The surface this nanobody covers is made of one face of a helix, the strands beside it and a loop, and much of it is hydrophobic. It belongs to a Kyrpidia protein annotated as containing a type I restriction enzyme R protein N-terminal domain, and the sequence used may be a single domain. All structures here are predicted, and every verdict on binding is computed from their interfaces, not measured.

Target: MKMFRPDFYVVRKRVEKSLNMLIRNDIYLFEIDVHERTIAHRLAVYLEKEFSSWNIDCEYNRNGYNPKLINLGSRGERRAYPDIIIHHRGTSSNLLAIEMKKLPTQVDPETDKDKLKQYIRHLDYKFGLFLLLSTSIPGCGISEIEWFDEHGRTLS

Starting nanobody: QVQLAESGGGLVQAGGSLRLSCAASGRDSKMLNQGWFRQAPGKERDFVAGIILAIDVEYYADSVKGRFTITRDNYKNTLYLQMDSLKPEDTAVYYCKGFVVNEKTRRYEDVWGQGTLVTVSS

Computed backbone of the complex, before any changes:
Amino acid sequence: MKMFRPDFYVVRKRVEKSLNMLIRNDIYLFEIDVHERTIAHRLAVYLEKEFSSWNIDCEYNRNGYNPKLINLGSRGERRAYPDIIIHHRGTSSNLLAIEMKKLPTQVDPETDKDKLKQYIRHLDYKFGLFLLLSTSIPGCGISEIEWFDEHGRTLS
Amino acid sequence: QVQLAESGGGLVQAGGSLRLSCAASGRDSKMLNQGWFRQAPGKERDFVAGIILAIDVEYYADSVKGRFTITRDNYKNTLYLQMDSLKPEDTAVYYCKGFVVNEKTRRYEDVWGQGTLVTVSS
């Protein structure tokens, strides 16, 4: 049975509300430059409130009962999982994969976007979201936000 | 390159109000975040208020919540800070800051204005 997956407008509004909560409640974590994982955890908490009929998981390594495996070209990166996913565990119902990157970084953010695009295509995610974070004082927060459709094409 | 110019500072009595403006100019760059900072004599620059343009979210330092309001006019490319219920401890040089990306080079950088003095007398 195929589960209904909400359209982009609904998903974007719920995520934007969650990002608002993250900034308003947890800006201190950006100011002290914590690891992306810490920020991802807080965002996942807010996402659970907005996506109550979905599972929100961080660094999840399963597709149904099987390990999630993706081809990243030459093996230069071990992370095969997005920072956060929204899905129904044990099914193929996959809604959103979120990848986050902190500035300053020596790694080109396009590399992380490419990984996300491969992930959403390989595992049939309806949407992808890339978040570029600035955690340096002054100017902390979310610096860029880019959405992708299931084909890896940029949404507004 | 992006340039920021503040205005609206001055002398005001405690309990009074001021509105600061920050006009942005330049091209080939996208403004990602903007904010207001202040520096009192002998102190480091402190965060006051910011706006994340990608999601249109404002955030404030605890010391100014409920008294200060940050807004932006996208048509005029101008950031504002409405300061109400001013206290002597708000006396400082107020700086506008932008976080930008050059769309051709993909370089990220901070841009600062020159500052505008706000003096709050008791």
């Amino acid at each position: 049975m195929k589960m209904f997956r909400p359209d982009f407008y609904v998903v974007r509004k719920r995520v934007e509300k969650s990002l608002n909560m993250l900034i308003r409640n947890d800006i201190y974590l950006f100011e002290i430059d914590v690891h992306e994982r810490t920020i991802a955890h807080r965002l996942a908490v807010y996402l659970e409130k907005e996506f109550s009929s979905w599972n929100i998981d961080c660094e999840y390594n399963r597709n149904g009962y099987n390990p999630k495996l993706i081809n990243l070209g030459s093996r230069g990166e071990r992370r095969a999982y997005p920072d956060i996913i929204i899905h129904h565990r044990g099914t193929s119902s996959n809604l959103l994969a979120i990848e986050m990157k902190k500035l300053p970084t020596q790694v080109d953010p396009e590399t992380d976007k490419d990984k996300l695009k491969q992930y959403i295509r390989h595992l049939d995610y309806k949407f992808g979201l890339f978040l570029l974070l600035s955690t340096s004082i002054p100017g902390c927060g979310i610096s860029e936000i880019e959405w992708f459709d299931e084909h890896g094409r940029t949404l507004s | 390159q992006v340039q920021l110019a503040e205005s609206g500072g001055g002398l005001v009595q405690a309990g009074g109000s001021l509105r600061l403006s920050c006009a942005a100019s330049g091209r080939d760059s996208k403004m990602l975040n903007q904010g207001w900072f202040r520096q009192a004599p002998g102190k480091e620059r402190d965060f006051v208020a910011g706006i994340i343009l990608a999601i249109d979210v404002e955030y404030y330092a605890d010391s100014v919540k409920g008294r200060f309001t940050i807004t932006r006019d996208n048509y005029k490319n101008t950031l504002y800070l409405q300061m109400d219920s001013l206290k002597p401890e708000d006396t400082a040089v107020y700086y506008c800051k932008g976080f930008v990306v050059n769309e051709k080079t993909r370089r990220y950088e901070d841009v600062w204005g020159q500052g505008t003095l706000v003096t709050v007398s008791s």

Residues are numbered sequentially along each chain, not by an antibody scheme. At the start, the binder's CDR2 lies against the target's helix from Leu19 to Ile27 and reaches Cys140, Ile142 and Ile145. CDR1 meets the target's Gly139 and Ser143, while CDR3 covers Leu103, Leu132, Ser134 and Glu144. The binder's Phe37, Lys97 and Trp112 gather around the target's Pro138. Each design below modifies the best design so far and is compared with it.

Design 1 has threonine in place of Ile55, which rests against the target's Leu19, and valine in place of Lys97, which lies along the target's Pro138. It comes out behind the starting nanobody in the prediction. The model cannot place it reliably, so its new contacts are unknown. Both side chains become shorter and may no longer reach their partners, but the two effects cannot be separated.

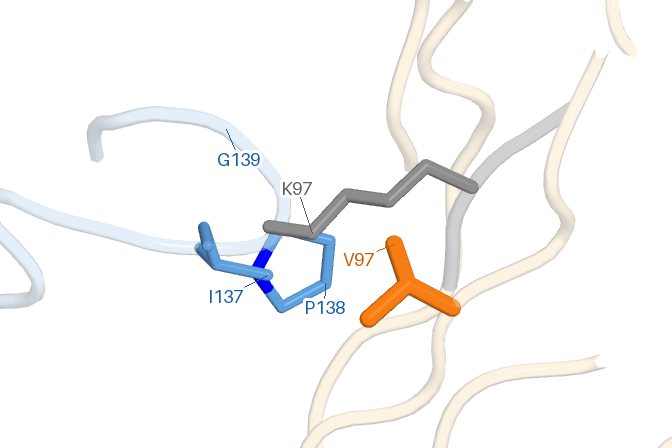
Valine in place of Lys97 near the target's Ile137, Pro138 and Gly139, with the old side chain gray, the new one orange and target residues blue. Dashes in these pictures mark polar contacts in a single prediction; a bond that most other predictions lack is treated as absent in the text.

Design 2 puts serine in place of Leu32, which touches the target's Ser143, and lysine in place of Ile55, the partner of Leu19. The prediction puts it behind the start, with no dependable binding pose. Serine offers little nonpolar surface, and lysine brings a charge to a hydrophobic contact, so either could be responsible.

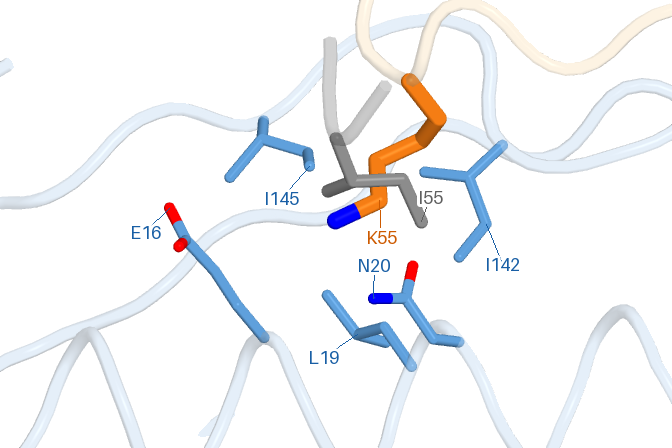
Lysine in place of Ile55, with the target's Glu16, Leu19, Asn20, Ile142 and Ile145.

Design 3 changes the same contacts with Ser143 and Leu19, using alanine in place of Leu32 and leucine in place of Ile55. It comes out behind in the prediction, and its position on the target is uncertain. Leucine preserves the size and hydrophobicity of isoleucine, which makes the lost bulk at position 32 the likelier cause.

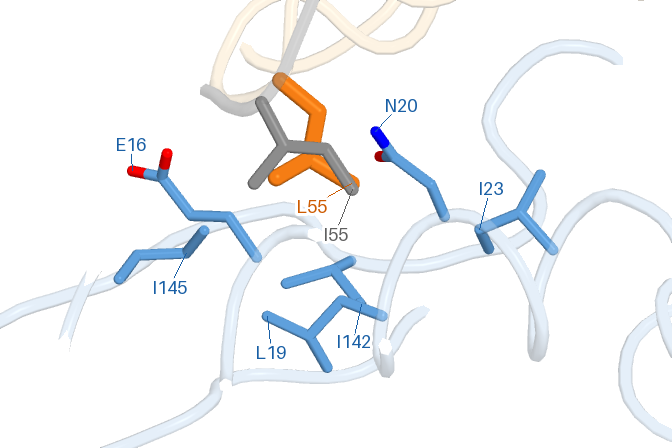
Leucine in place of Ile55, beside the target's Leu19, Ile23, Ile142 and Ile145.

Design 4 has leucine in place of Phe99, a CDR3 residue lying against the target's Leu103 and Ser134. This substitution alone leaves the nanobody behind in the prediction, without a trustworthy pose. Hydrophobicity by itself seems insufficient here, and the broad, flat ring may be needed to span the two target residues.

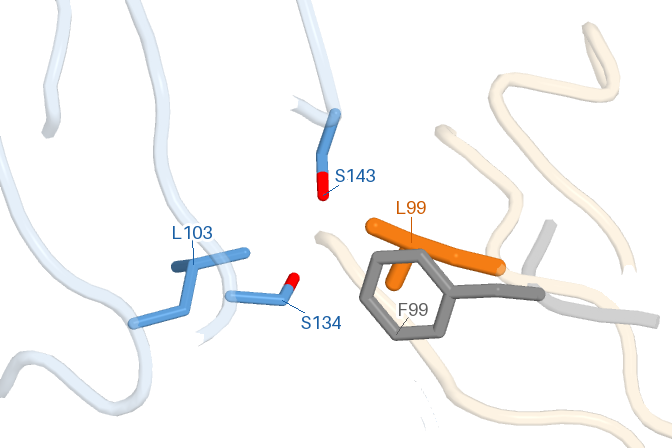
Leucine in place of Phe99, with the target's Leu103, Ser134 and Ser143.

Design 5 combines glutamine in place of Glu58, which grazes the target's Arg24, with lysine in place of Val101, which only just reaches the target's Glu144. It comes out ahead in the prediction and becomes the best design so far. Gln58 makes no lasting contact, while Lys101 forms a salt bridge with Glu144. The binder's Arg106 switches its own salt bridge from Glu144 to the target's Asp108, and the binder's Asn33 loses its hydrogen bond to the backbone of Gly139. A long, positive side chain beside the acid is a plausible source of the gain, though neither substitution is tested alone.

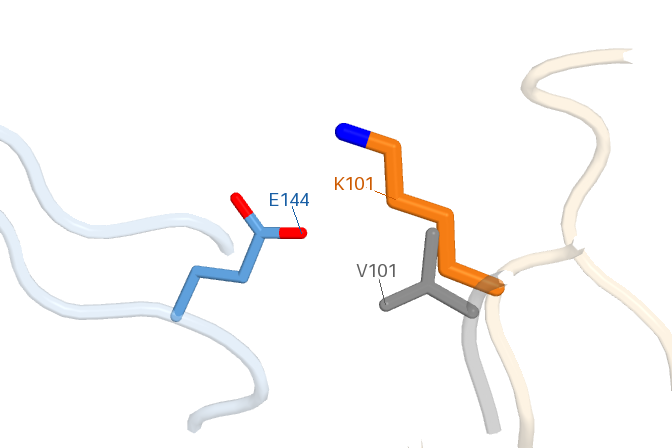
Lysine in place of Val101, next to the target's Glu144.

Design 6 puts leucine in place of Asn33, a CDR1 residue that now hydrogen-bonds to the target's Ser143. The prediction places it ahead, and Leu33 is carried forward. The leucine settles against the target's Cys140 and Gly141. Glycine has no side chain and leaves a flat stretch of backbone to cover, so a snug nonpolar contact is probably worth more here than the hydrogen bond it replaces.

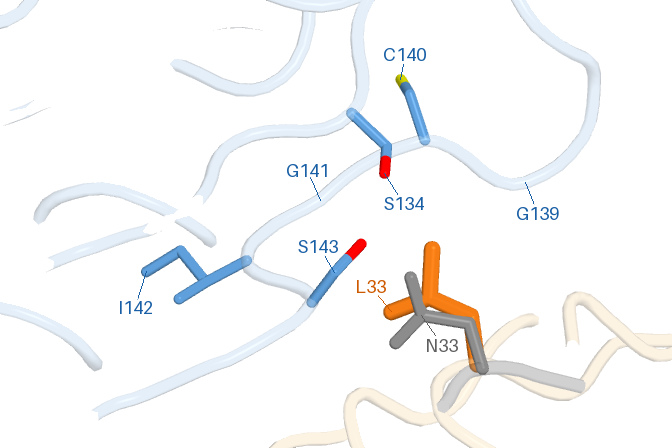
Leucine in place of Asn33, with the target's Cys140, Gly141 and Ser143.

Design 7 has valine in place of Ile52, which contacts the target's Ile23, Gly141 and Ile142, and leucine in place of Ile55, next to Leu19. It comes out about level in the prediction, so design 6 remains the best so far. Val52 keeps Ile23 and Ile142 but gives up Gly141. Leu55 keeps Leu19 and adds Ile145, while the binder's Phe99 loses touch with Ser134. These small changes may cancel out. That leucine is tolerated here also points toward Ala32 as the trouble in design 3.

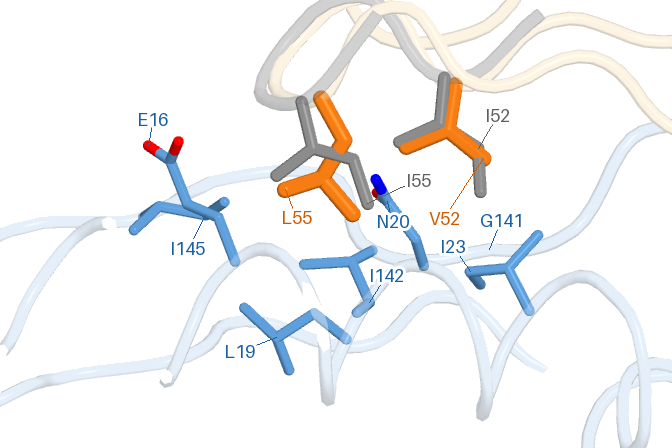
Leucine in place of Ile55 and valine in place of Ile52, with the target's Leu19, Ile23, Gly141, Ile142 and Ile145.

Design 8 pairs alanine in place of Leu32, the neighbor of the target's Ser143, with threonine in place of Val57, which sits against the target's Asn20 and Ile23. It falls far behind in the prediction, and no reliable arrangement of the complex emerges. Threonine has nearly the shape of valine but exchanges a methyl for a hydroxyl, which may be costly to bury against Ile23. Ala32 is already suspect, however, and could account for much of the loss.

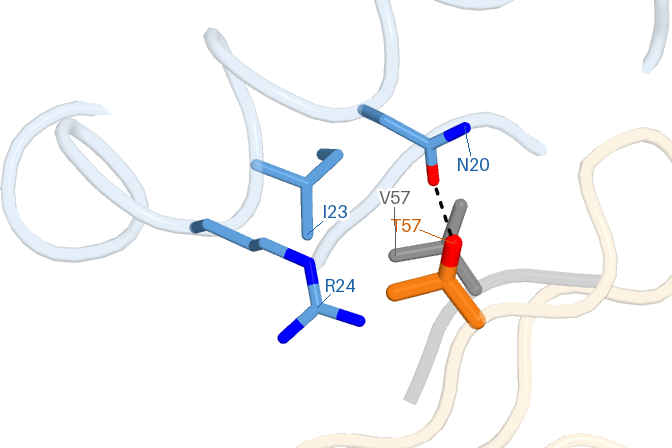
Threonine in place of Val57, by the target's Asn20, Ile23 and Arg24.

Design 9 uses valine in place of Ile52, which meets Ile23, Gly141 and Ile142, together with asparagine in place of the binder's Asp110, which brushes the target's Ile137. This pair comes out ahead in the prediction, and both substitutions are kept. Val52 again holds Ile23 and Ile142, and Asn110 stays at the fringe of Ile137. The contacts do not explain the gain. Removing a charge near a hydrophobic residue may help, but valine's share is unknown because it never appears as a lone substitution.

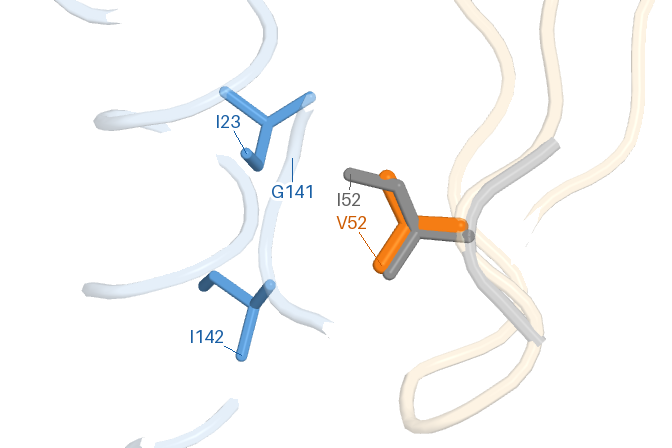
Valine in place of Ile52, with the target's Ile23, Gly141 and Ile142.

Design 10 has lysine in place of Leu32 and tyrosine in place of Leu33, the CDR1 residues covering the target's Ser143, Cys140 and Gly141. In the prediction it comes out far behind design 9, and the model finds no convincing pose. Tyrosine may be too large for a spot so close to the target's backbone, and lysine adds a charge where leucine provides nonpolar cover.

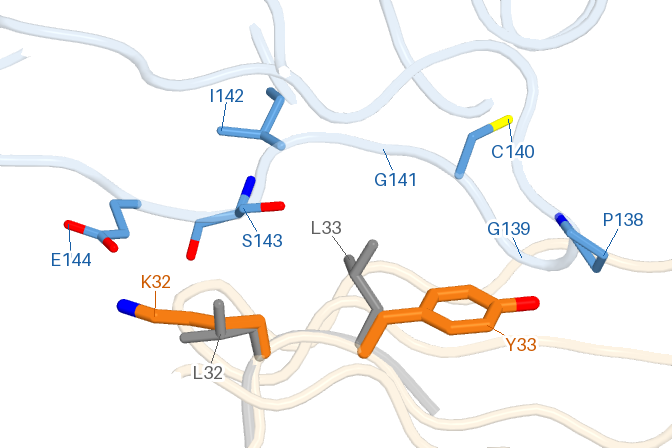
Tyrosine in place of Leu33 and lysine in place of Leu32, laid onto the earlier design's pose beside the target's Cys140, Gly141 and Ser143.

Design 11 puts phenylalanine in place of Val52, which touches the target's Ile23 and Ile142, and threonine in place of Val57, which touches Asn20 and Ile23. The prediction leaves it far behind, with its placement unresolved. A ring may crowd a space that suits valine or isoleucine. Thr57 has now appeared in both this design and design 8, so its hydroxyl is also a candidate.

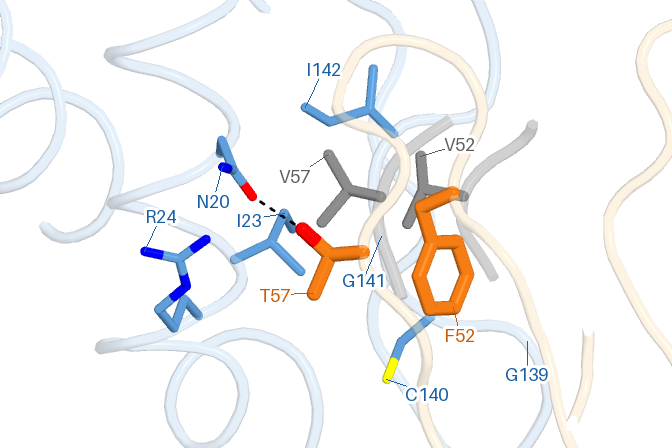
Phenylalanine in place of Val52 and threonine in place of Val57, with the target's Asn20, Ile23 and Ile142.

Design 12 has serine in place of Leu33, which covers the target's Cys140 and Gly141, and leucine in place of Val52, which meets Ile23 and Ile142. It ends up far behind in the prediction and cannot be positioned with any certainty. Serine probably forfeits the nonpolar contact gained in design 6. Leucine also branches farther from the backbone than valine or isoleucine, and may fit position 52 less well.

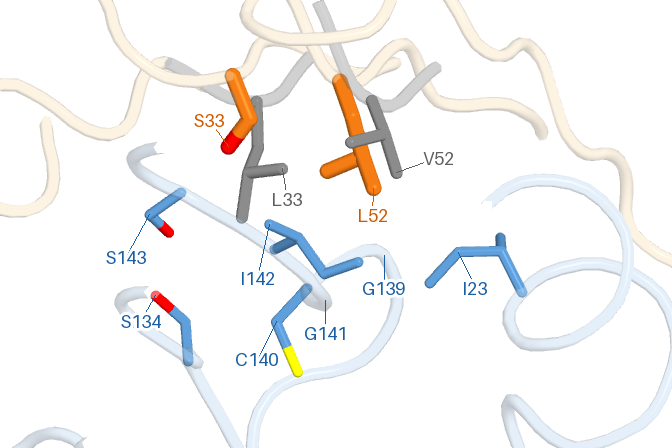
Leucine in place of Val52 and serine in place of Leu33, with the target's Ile23, Cys140, Gly141 and Ile142.

Design 13 introduces lysine in place of Ala54, which touches the target's Ile145, and leucine in place of Tyr59, which lies against Ile23 and Ile27 and hydrogen-bonds to the backbone of Cys140. The pair comes out far behind in the prediction, leaving no credible pose to inspect. Leucine cannot make tyrosine's hydrogen bond, and lysine brings length and charge to a close hydrophobic contact. Either might disrupt CDR2's fit.

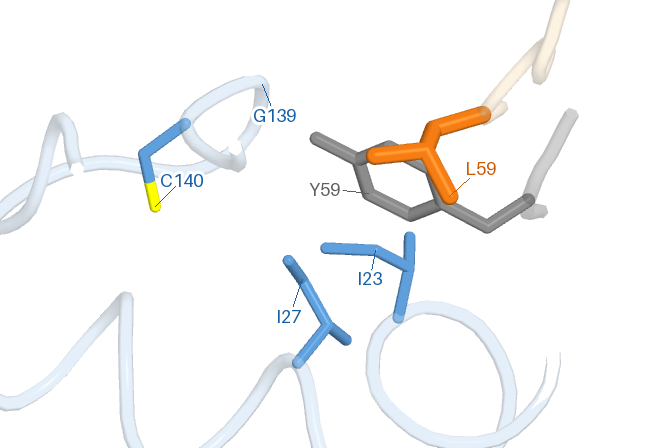
Leucine in place of Tyr59, with the target's Ile23, Ile27, Gly139 and Cys140.

Design 14 has leucine in place of Ala54, beside the target's Ile145, and isoleucine in place of Asn110, at the edge of the target's Ile137. It lands far behind in the prediction, and its binding geometry is undetermined. Both larger residues tried at position 54, charged and nonpolar, accompany large losses. That suggests limited room, although the accompanying substitutions could be responsible.

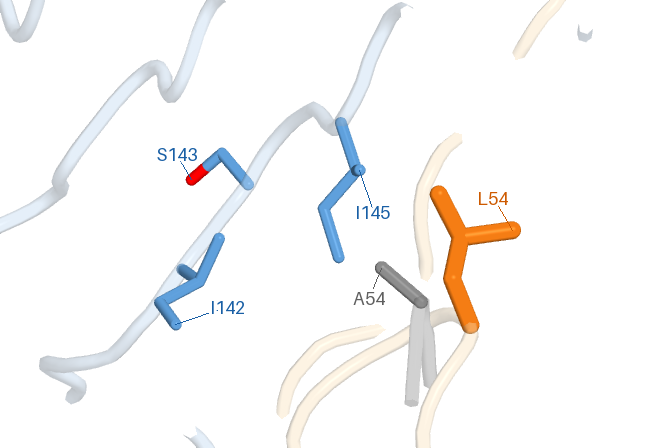
Leucine in place of Ala54, near the target's Ile142, Ser143 and Ile145.

Design 15 puts serine in place of Arg106, which by now only skims the target's Glu110. The prediction shows essentially no change, and design 9 stays the best so far. Ser106 has no persistent contact with the target. Despite its earlier salt bridges, the arginine appears to contribute little once Lys101 is paired with Glu144.

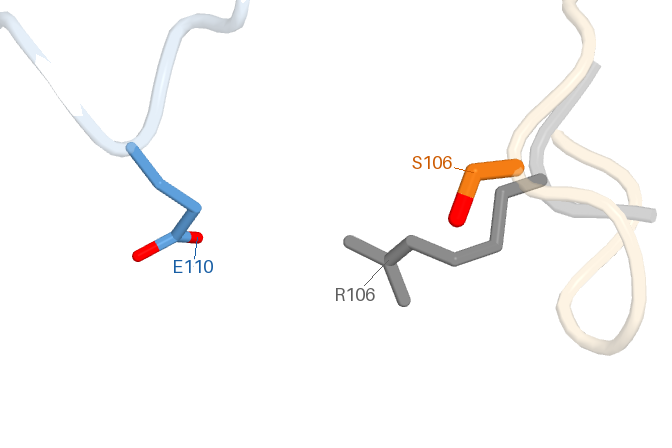
Serine in place of Arg106, with the target's Glu110.

Design 16 has serine in place of Gln58, which lightly touches the target's Arg24, and aspartate in place of Asn102, which has no regular contact with the target. It comes out ahead in the prediction, and both substitutions are kept. Ser58 still only grazes Arg24, and Asp102 remains out of steady contact. The contacts offer no explanation, though an effect on loop shape or overall charge is possible.

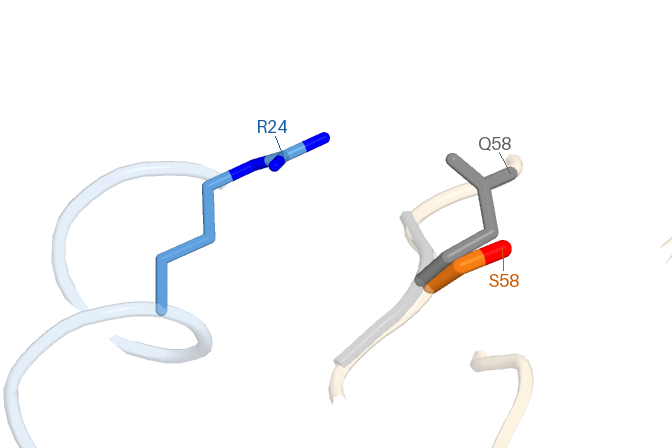
Serine in place of Gln58, near the target's Arg24.

Design 16 is the best overall and comes out far ahead of the start in the prediction, although its modelled interface is only moderately confident. It differs from the start in having Leu33, Val52, Ser58, Lys101, Asp102 and Asn110.

Final nanobody: QVQLAESGGGLVQAGGSLRLSCAASGRDSKMLLQGWFRQAPGKERDFVAGIVLAIDVSYYADSVKGRFTITRDNYKNTLYLQMDSLKPEDTAVYYCKGFVKDEKTRRYENVWGQGTLVTVSS

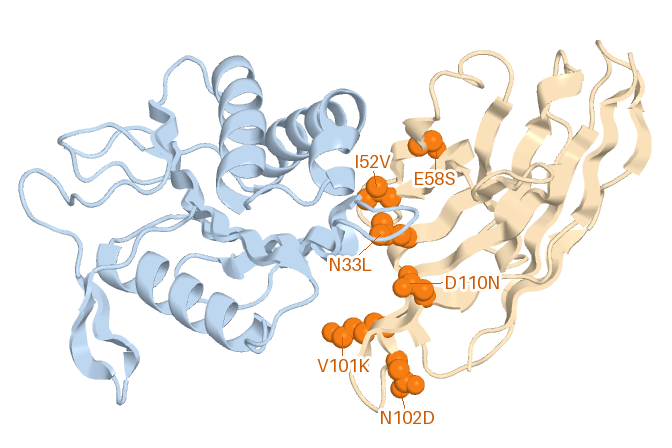
The whole final complex, with the target pale blue, the binder pale orange and the side chains that differ from the start as orange spheres.

The predictions favor a closely fitted hydrophobic interface with a few well-placed polar contacts. The clearest evidence, from single substitutions, supports binder Leu33 over the target's Cys140 and Gly141, and binder Phe99, which finally contacts Leu103, Ser134 and Ile137. Paired substitutions suggest keeping leucine at binder position 32, valine or isoleucine at 52, alanine at 54, isoleucine or leucine at 55 and valine at 57. Together these cover the target's Leu19, Ile23, Ile142, Ser143 and Ile145.

The favored polar contacts are the binder's Tyr59 with the backbone of Cys140, Lys97 with the backbone of Pro138, and Lys101 with Glu144. The binder's Tyr108 also hydrogen-bonds to Glu144 while covering Leu103 and Leu132, and Phe37 and Trp112 flank Pro138, but these aromatic residues are never varied. Binder positions 58, 102 and 106 tolerate small polar side chains. The predictions argue against adding charges or hydroxyls to the hydrophobic contacts, shrinking Leu32, replacing the rings at 59 and 99, or forcing extra bulk into positions 33, 52 and 54.